Designing a nanobody against a Burkholderiales ferredoxin

The target is a ferredoxin from Burkholderiales: MSKQDVLGNKVWTVTIQPQGWTCEAQDELSLLEAALLEGIRIPNSCRNGTCRTCMCQMRAGEIRYQIDWPGLSLEEKQEGWILPCVAQACSDVVLDVPAAVKV

The starting nanobody (VHH) is: EVQLVESGGGLVQAGGSLRLSCAASGFTVSSYRMGWYRQAPGKQRVVVASIDRSGYLFYPDSVKGRFTISRDNAKNTVYLQMNSLKPEDTAVYYCAKSDSAGYTYTMHWGQGTQVTVSS

A model of the two together, with the target as the first chain:
């Protein structure tokens, strides 16, 4: 049994496009942190949701922000822009991060 | 107030086609990301198609080239054309509307329509 089942928490798959990379995210980690743990670096600077360097399109899935005021306008949220540095997965997610690199 | 009603599901032989419809009320479909998700027994709900406000289309590799999402703004309806169906496409298919309020990005779901593909 995988660790995701034993802890009672769901483990979600994060798919990074266009590269086709995947990583696992747990409820407590941001998408940026989850990716980094598996050697995938999403562009970032402040890591606290204010500078928008990590901003990317989420094509599918659900998230919750770890902060009350992510640095996105209402229009940007409606268009599917997210801040992976302060977002945690609530389902499997698909992110467009062409600038993501293996580290 | 927001309602999504899926229809068009059923039993079809492998290689066949189905067209699903999602009639929406309480909002305008062109103003939100709309999608189709599916859930097979014992599995998580996963995306099979989405269309955003600008018309940008997304499909996972498992259905790319076989499934097509579209919308008809005059009827406030979203469609999923499914061709070359395989037994692994068997699932309940859900229409979804984005909900970007506050500190979450989640989906509002319809009740689903069963698609069963026999070999």
């Amino acid at each position: 049994m995988s660790k995701q089942d034993v802890l009672g928490n769901k483990v979600w798959t994060v798919t990074i496009q266009p590269q086709g990379w995947t990583c696992e995210a747990q409820d407590e980690l941001s998408l940026l942190e989850a990716a980094l743990l598996e050697g995938i670096r999403i562009p970032n600077s402040c890591r606290n949701g204010t500078c928008r360097t990590c901003m990317c399109q989420m094509r599918a899935g659900e998230i919750r922000y770890q902060i009350d005021w992510p640095g996105l306008s209402l229009e940007e949220k409606q268009e599917g822009w997210i801040l992976p540095c302060v977002a945690q997965a609530c389902s499997d997610v698909v992110l467009d991060v062409p600038a993501a690199v293996k580290v | 107030e927001v309602q999504l009603v899926e229809s068009g599901g059923g039993l079809v032989q492998a290689g066949g086609s189905l067209r699903l419809s999602c009639a929406a009320s309480g909002f305008t479909v062109s103003s939100y990301r709309m999608g189709w998700y599916r859930q097979a027994p014992g599995k998580q709900r996963v995306v099979v198609a989405s269309i955003d406000r600008s018309g940008y289309l997304f499909y996972p590799d498992s259905v790319k080239g076989r499934f097509t999402i579209s919308r008809d703004n005059a009827k406030n309806t979203v469609y999923l054309q499914m061709n070359s169906l395989k037994p692994e496409d068997t699932a309940v298919y859900y229409c979804a509307k984005s909900d970007s309020a506050g500190y979450t990005y989640t989906m509002h779901w319809g009740q689903g329509t069963q698609v069963t593909v026999s070999s």

Residues are numbered sequentially along each chain, not by an antibody scheme. Every structure and binding outcome here is computed rather than measured.

The site centres on target M58 through Y65, with target K77, Q78 and E79 on a nearby helix. The binder's CDR1 and CDR2 surround target R59, while CDR3 pairs backbone to backbone with target I63 and Y65. From the binder's framework, Y37, Q44 and V47 reach target G61, W12 and A60, respectively.

The F58->Y mutant is built from the starting design and is predicted to be the stronger binder. Either ring at this CDR2 position rests against target Q17, R59 and V94, so tyrosine keeps the packing while adding a hydroxyl. A hydrogen bond appears elsewhere, between binder Q44 and target D92, but the local contacts do not explain the gain. Y58 is carried forward.

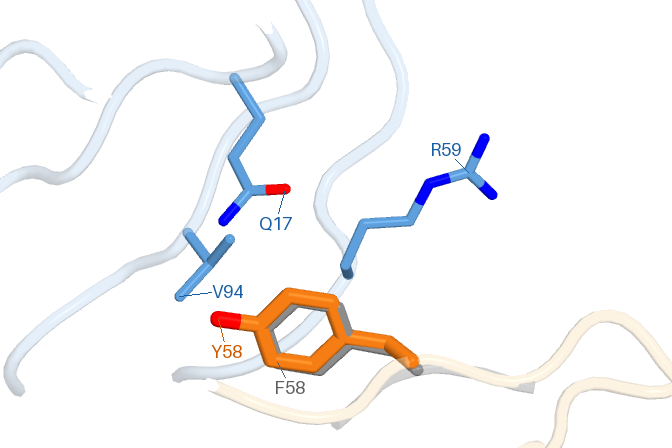
F58->Y beside target Q17, R59 and V94, with the old side chain gray, the new one orange and the target blue. Here and below, any dashes link polar atoms that lie close in one sampled model; only those that persist from model to model count as bonds in the text.

With S50->A, R53->H, Y58->N and T106->R, the modelled interaction loses a great deal of strength against the best design so far. No reliable binding pose emerges, so new contacts cannot be read. The replacements remove the serine hydroxyl bonded to the backbone of target R59, the salt bridge to target E79 and the aromatic ring at binder position 58. Any of these losses, or the arginine near target E62, could be responsible.

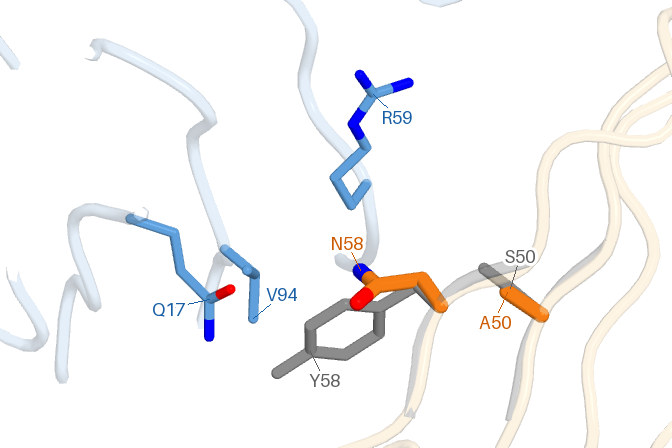
Y58->N and S50->A overlaid on the earlier pose, with target Q17, R59 and V94.

Under S50->I alone, interaction with the target is expected to be strongly disfavoured. This CDR2 serine hydrogen-bonds to the backbone of target R59. Isoleucine is bulkier and its side chain cannot make that bond, which may be why the mutant finds no convincing fit.

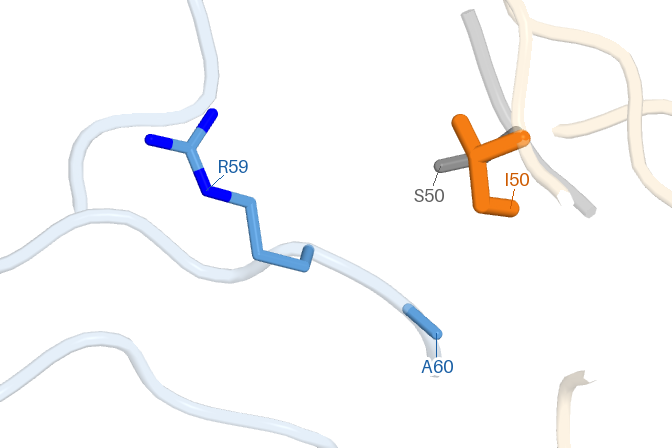
S50->I beside target R59 and A60.

For R53->H, Y105->L and T106->N, predicted binding goes down sharply. In the best design so far, binder R53 engages target Q78 and E79, while in CDR3, Y105 lies against target M58 and I63 and T106 against target E62. Histidine has less reach than arginine, and leucine lacks tyrosine's flat face, but with the pose unresolved no single cause stands out.

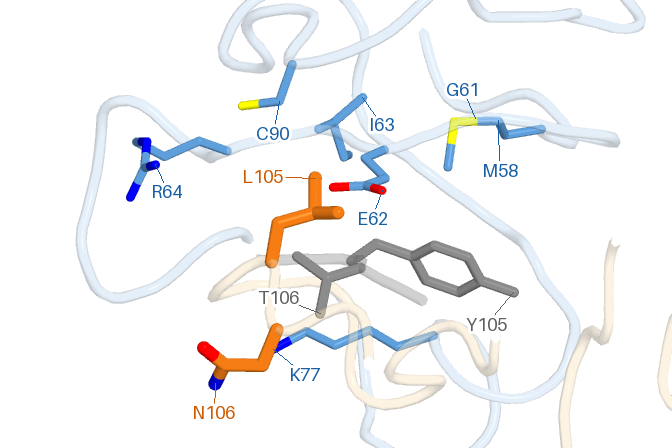
Y105->L and T106->N with target M58, E62 and I63.

The Y56->S mutant is predicted to bind about as well as the best design so far. The CDR2 tyrosine leans on target R59, whereas serine only grazes it, suggesting that the ring contributes little here. The replacement is not adopted at this step.

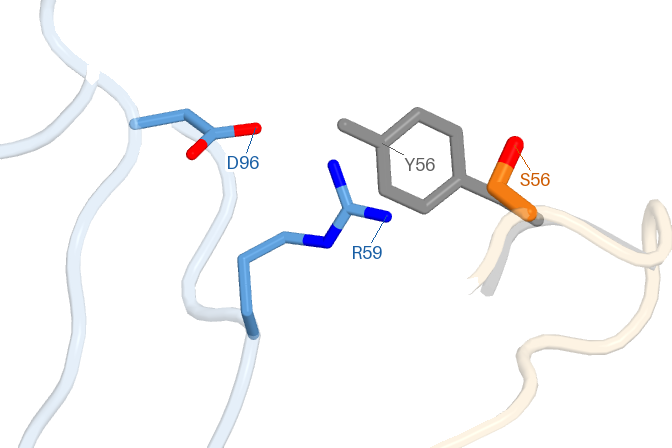
Y56->S near target R59 and D96.

The interaction made by the R33->M, D52->N and T106->G mutant is computed to lose strength. In CDR1, methionine still lies against target R59 but gives up arginine's hydrogen bond to the backbone of target M58. In CDR2, N52 trades a salt bridge with target R59 for a hydrogen bond to target E79, whose negative charge sat close to the aspartate. Glycine nearly loses touch with target E62. New hydrogen bonds from binder Q44 to target M1 and binder S54 to target E79 evidently do not compensate.

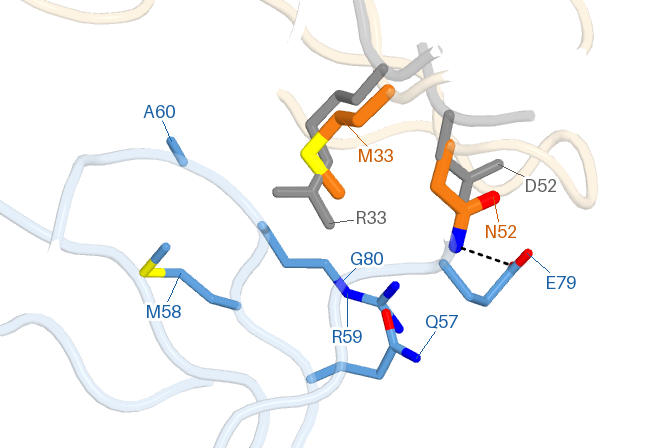
R33->M and D52->N with target M58, R59 and E79.

Under R33->E, R53->T and Y56->S, binding is predicted to be heavily disfavoured, and the binder has no dependable placement. Both arginines sit near target E79, so removing them and adding an acid may create a charge mismatch. Since Y56->S alone changes little, suspicion falls on the other replacements or on the combination.

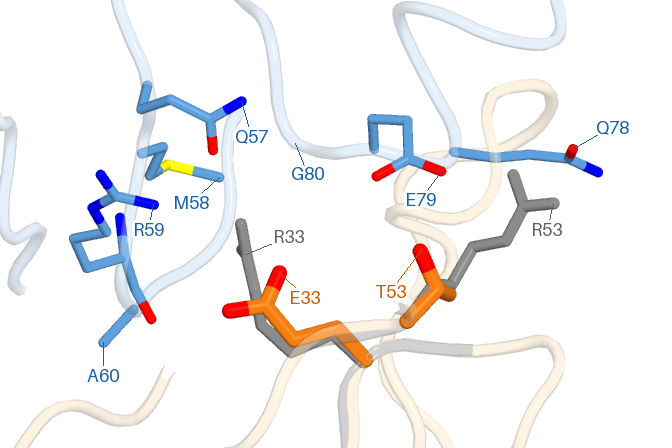
R33->E and R53->T overlaid on the earlier pose, with target M58, R59, Q78 and E79.

With R33->Q, L57->T and S98->E, modelled binding drops a long way. Of the original residues, only binder R33 steadily engages the target, at M58 and R59. Binder L57 in CDR2 and S98 in CDR3 could still influence loop shape, but the complex is too uncertain to separate these possibilities.

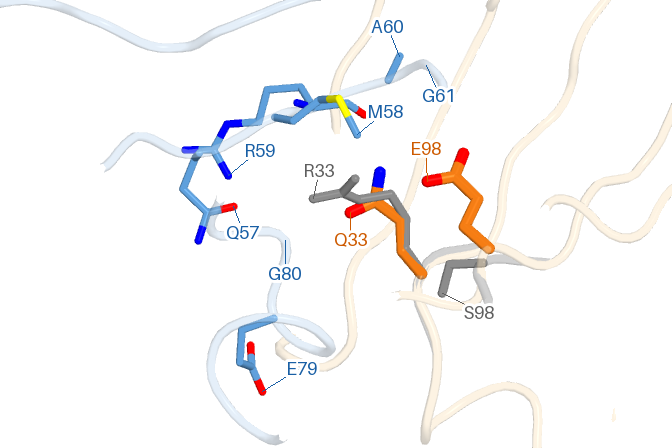
R33->Q and S98->E overlaid on the earlier pose, with target M58, R59 and E79.

The mutant carrying R33->D, S100->Q, T104->E and Y105->L is predicted to be by far the weaker binder. Acids might seem suited to positions that face target R59 and R64, yet no credible pose results. Aspartate cannot donate arginine's hydrogen bond to target M58, and the CDR3 side chains touching target K77, R64 and I63 all change at once, so the blame cannot be assigned.

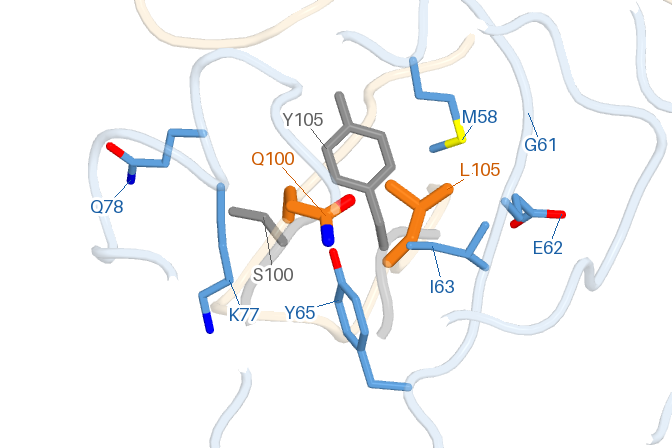
Y105->L and S100->Q overlaid on the earlier pose, with target M58, I63 and K77.

After S50->L, Y56->F, Y58->R and T106->R, the computed interaction loses much of its strength, and its geometry is uncertain. Leucine removes the hydroxyl at binder position 50, and arginine at 58 puts a positive charge where a ring lay against target R59. Both are plausible liabilities, though neither is isolated.

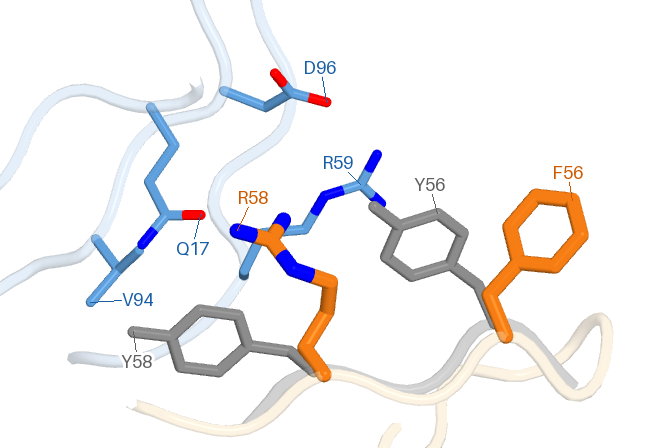
Y58->R and Y56->F overlaid on the earlier pose, with target Q17, R59 and V94.

Under T106->V, interaction is expected to be strongly disfavoured, with no trustworthy pose. Threonine sits against target E62, and valine keeps its shape while exchanging a hydroxyl for a methyl. A fully nonpolar branch may suit that acidic neighbour poorly. However, the earlier glycine mutant holds a pose without the hydroxyl, and the contacts do not explain so large a loss.

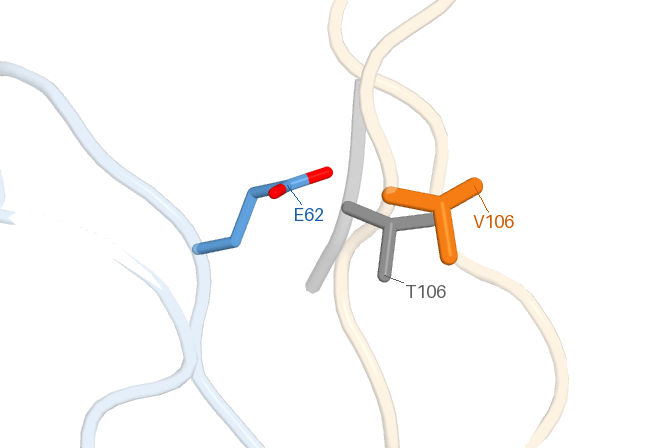
T106->V beside target E62.

For L57->T, G102->D and M107->L, predicted binding goes up. Binder T57 still has no steady partner, D102 keeps the backbone hydrogen bond to target K77, and L107 keeps both packing and a backbone bond with target E62. Bonds made by the main chain can survive a change of side chain. Binder S100 gains a hydrogen bond to the backbone of target K77 and contact with target Q78, perhaps because CDR3 settles differently. No replacement earns individual credit, and all three are carried forward.

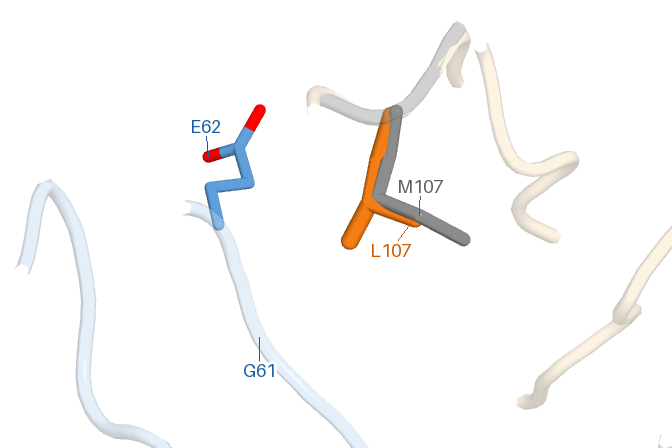
M107->L beside target G61 and E62.

The R33->Q, D52->N, Y56->S and S100->P mutant, built on that design, is predicted to be the stronger binder. Binder R33 held a positive charge close to target R59. Glutamine hydrogen-bonds to that arginine instead and keeps the bond to the backbone of target M58, though the one to target Q57 goes. Binder N52 again exchanges its salt bridge for a hydrogen bond to target E79, and S56 now bonds to target R59 through both backbone and side chain. Proline keeps the packing against target K77 and Q78 without serine's hydrogen bond.

Neutral polar groups may suit this patch because target R59 and E79 present opposite charges close together. Still, Q33, N52 and S56 each appear in earlier mutants that bring no gain, so context seems to matter. All four replacements join the best design so far.

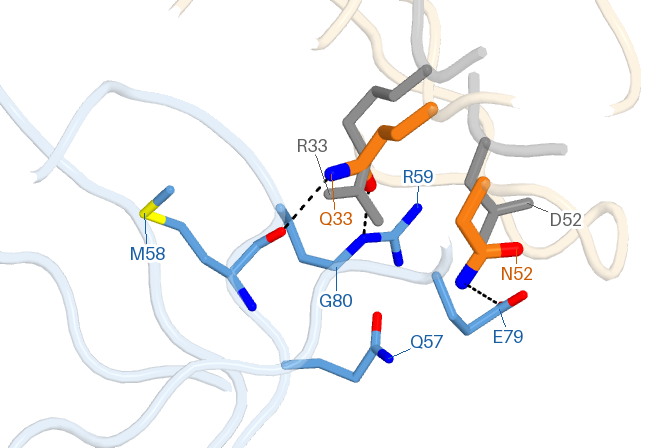
R33->Q and D52->N with target Q57, M58, R59 and E79.

With S50->R, the modelled interaction weakens greatly, and no settled pose is found. Arginine can donate hydrogen bonds, but is probably too long to reproduce serine's bond to the backbone of target R59. Together with the isoleucine result, this points to a position suited to a small polar residue.

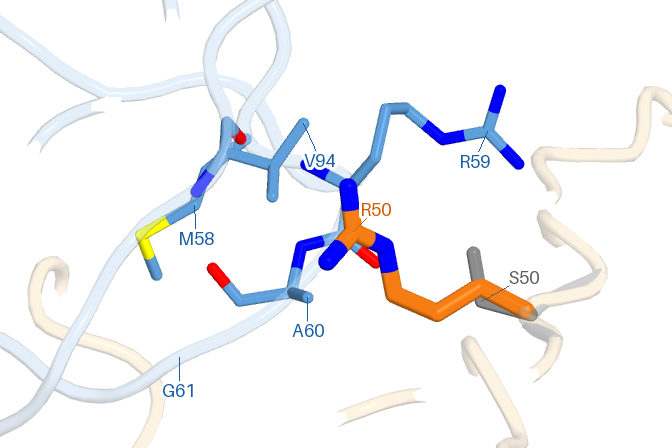
S50->R overlaid on the earlier pose, with target R59, A60 and V94.

Under S98->F, P100->E, D102->E and T104->S, binding is predicted to be heavily disfavoured. Extra negative charge near target K77 might look attractive, but the mutant also gives up a rigid proline, trims the side chain touching target R64 and adds bulk at binder position 98. A distorted CDR3 is possible, though there is no reliable structure to confirm it.

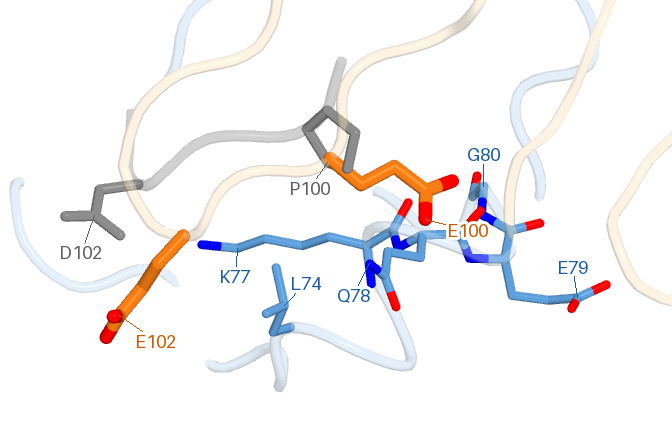
P100->E and D102->E overlaid on the earlier pose, with target K77, Q78 and E79.

For Y32->F, R53->Q, Y103->N and T104->S, computed binding falls steeply. Beforehand, binder Y32 in CDR1 only brushes target Q78, R53 lies along target Q78 and E79, and T104 meets target R64. Binder Y103 touches target D68 and pairs with the backbone of target Y65. Smaller side chains could erode this packing, but the mutant's placement is too doubtful to tell.

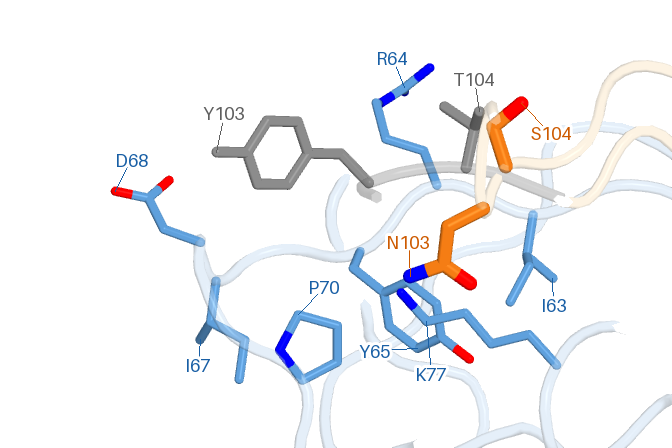
Y103->N and T104->S overlaid on the earlier pose, with target R64, Y65 and D68.

The best design overall carries R33->Q, D52->N, Y56->S, L57->T, F58->Y, S100->P, G102->D and M107->L. It is predicted to bind far better than the start, with a confidently modelled interface.

Its sequence is: EVQLVESGGGLVQAGGSLRLSCAASGFTVSSYQMGWYRQAPGKQRVVVASINRSGSTYYPDSVKGRFTISRDNAKNTVYLQMNSLKPEDTAVYYCAKSDPADYTYTLHWGQGTQVTVSS

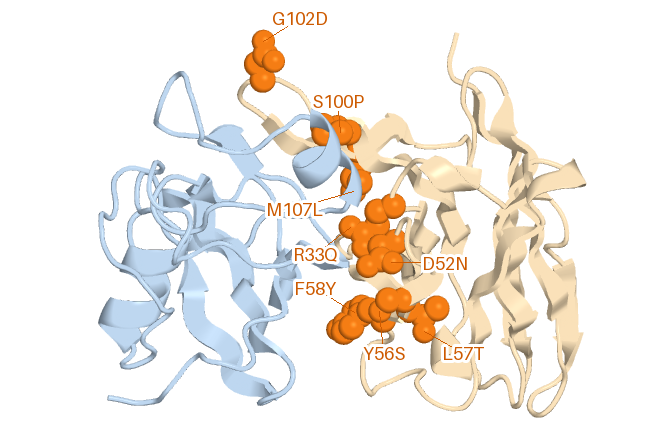
The whole final complex, with the target pale blue, the binder pale orange and the side chains that differ from the start as orange spheres.

Around target R59 and E79, the predictions favour neutral hydrogen-bonding residues, with binder Q33, N52 and S56 supported as a set alongside P100. They also favour a small hydroxyl at binder position 50 and a tyrosine at 58 covering target Q17, R59 and V94. Binder R53 and P100 lie against the target helix, and every mutant that replaces R53 fares much worse, though none changes it alone.

Along target E62 to Y65, the predictions favour a CDR3 that keeps its backbone bonds through binder positions 103, 105 and 107, with tyrosines at 103 and 105 and threonines at 104 and 106. Framework Y37, Q44 and V47 complete the binder's interface but are untested. The clearest things to avoid are a bulky residue at binder position 50 and valine at 106, since each alone sharply lowers predicted binding. Acids at 33, larger residues at 98 and loss of the rings at 58, 103 or 105 also look unfavourable, on the weaker evidence of combined replacements.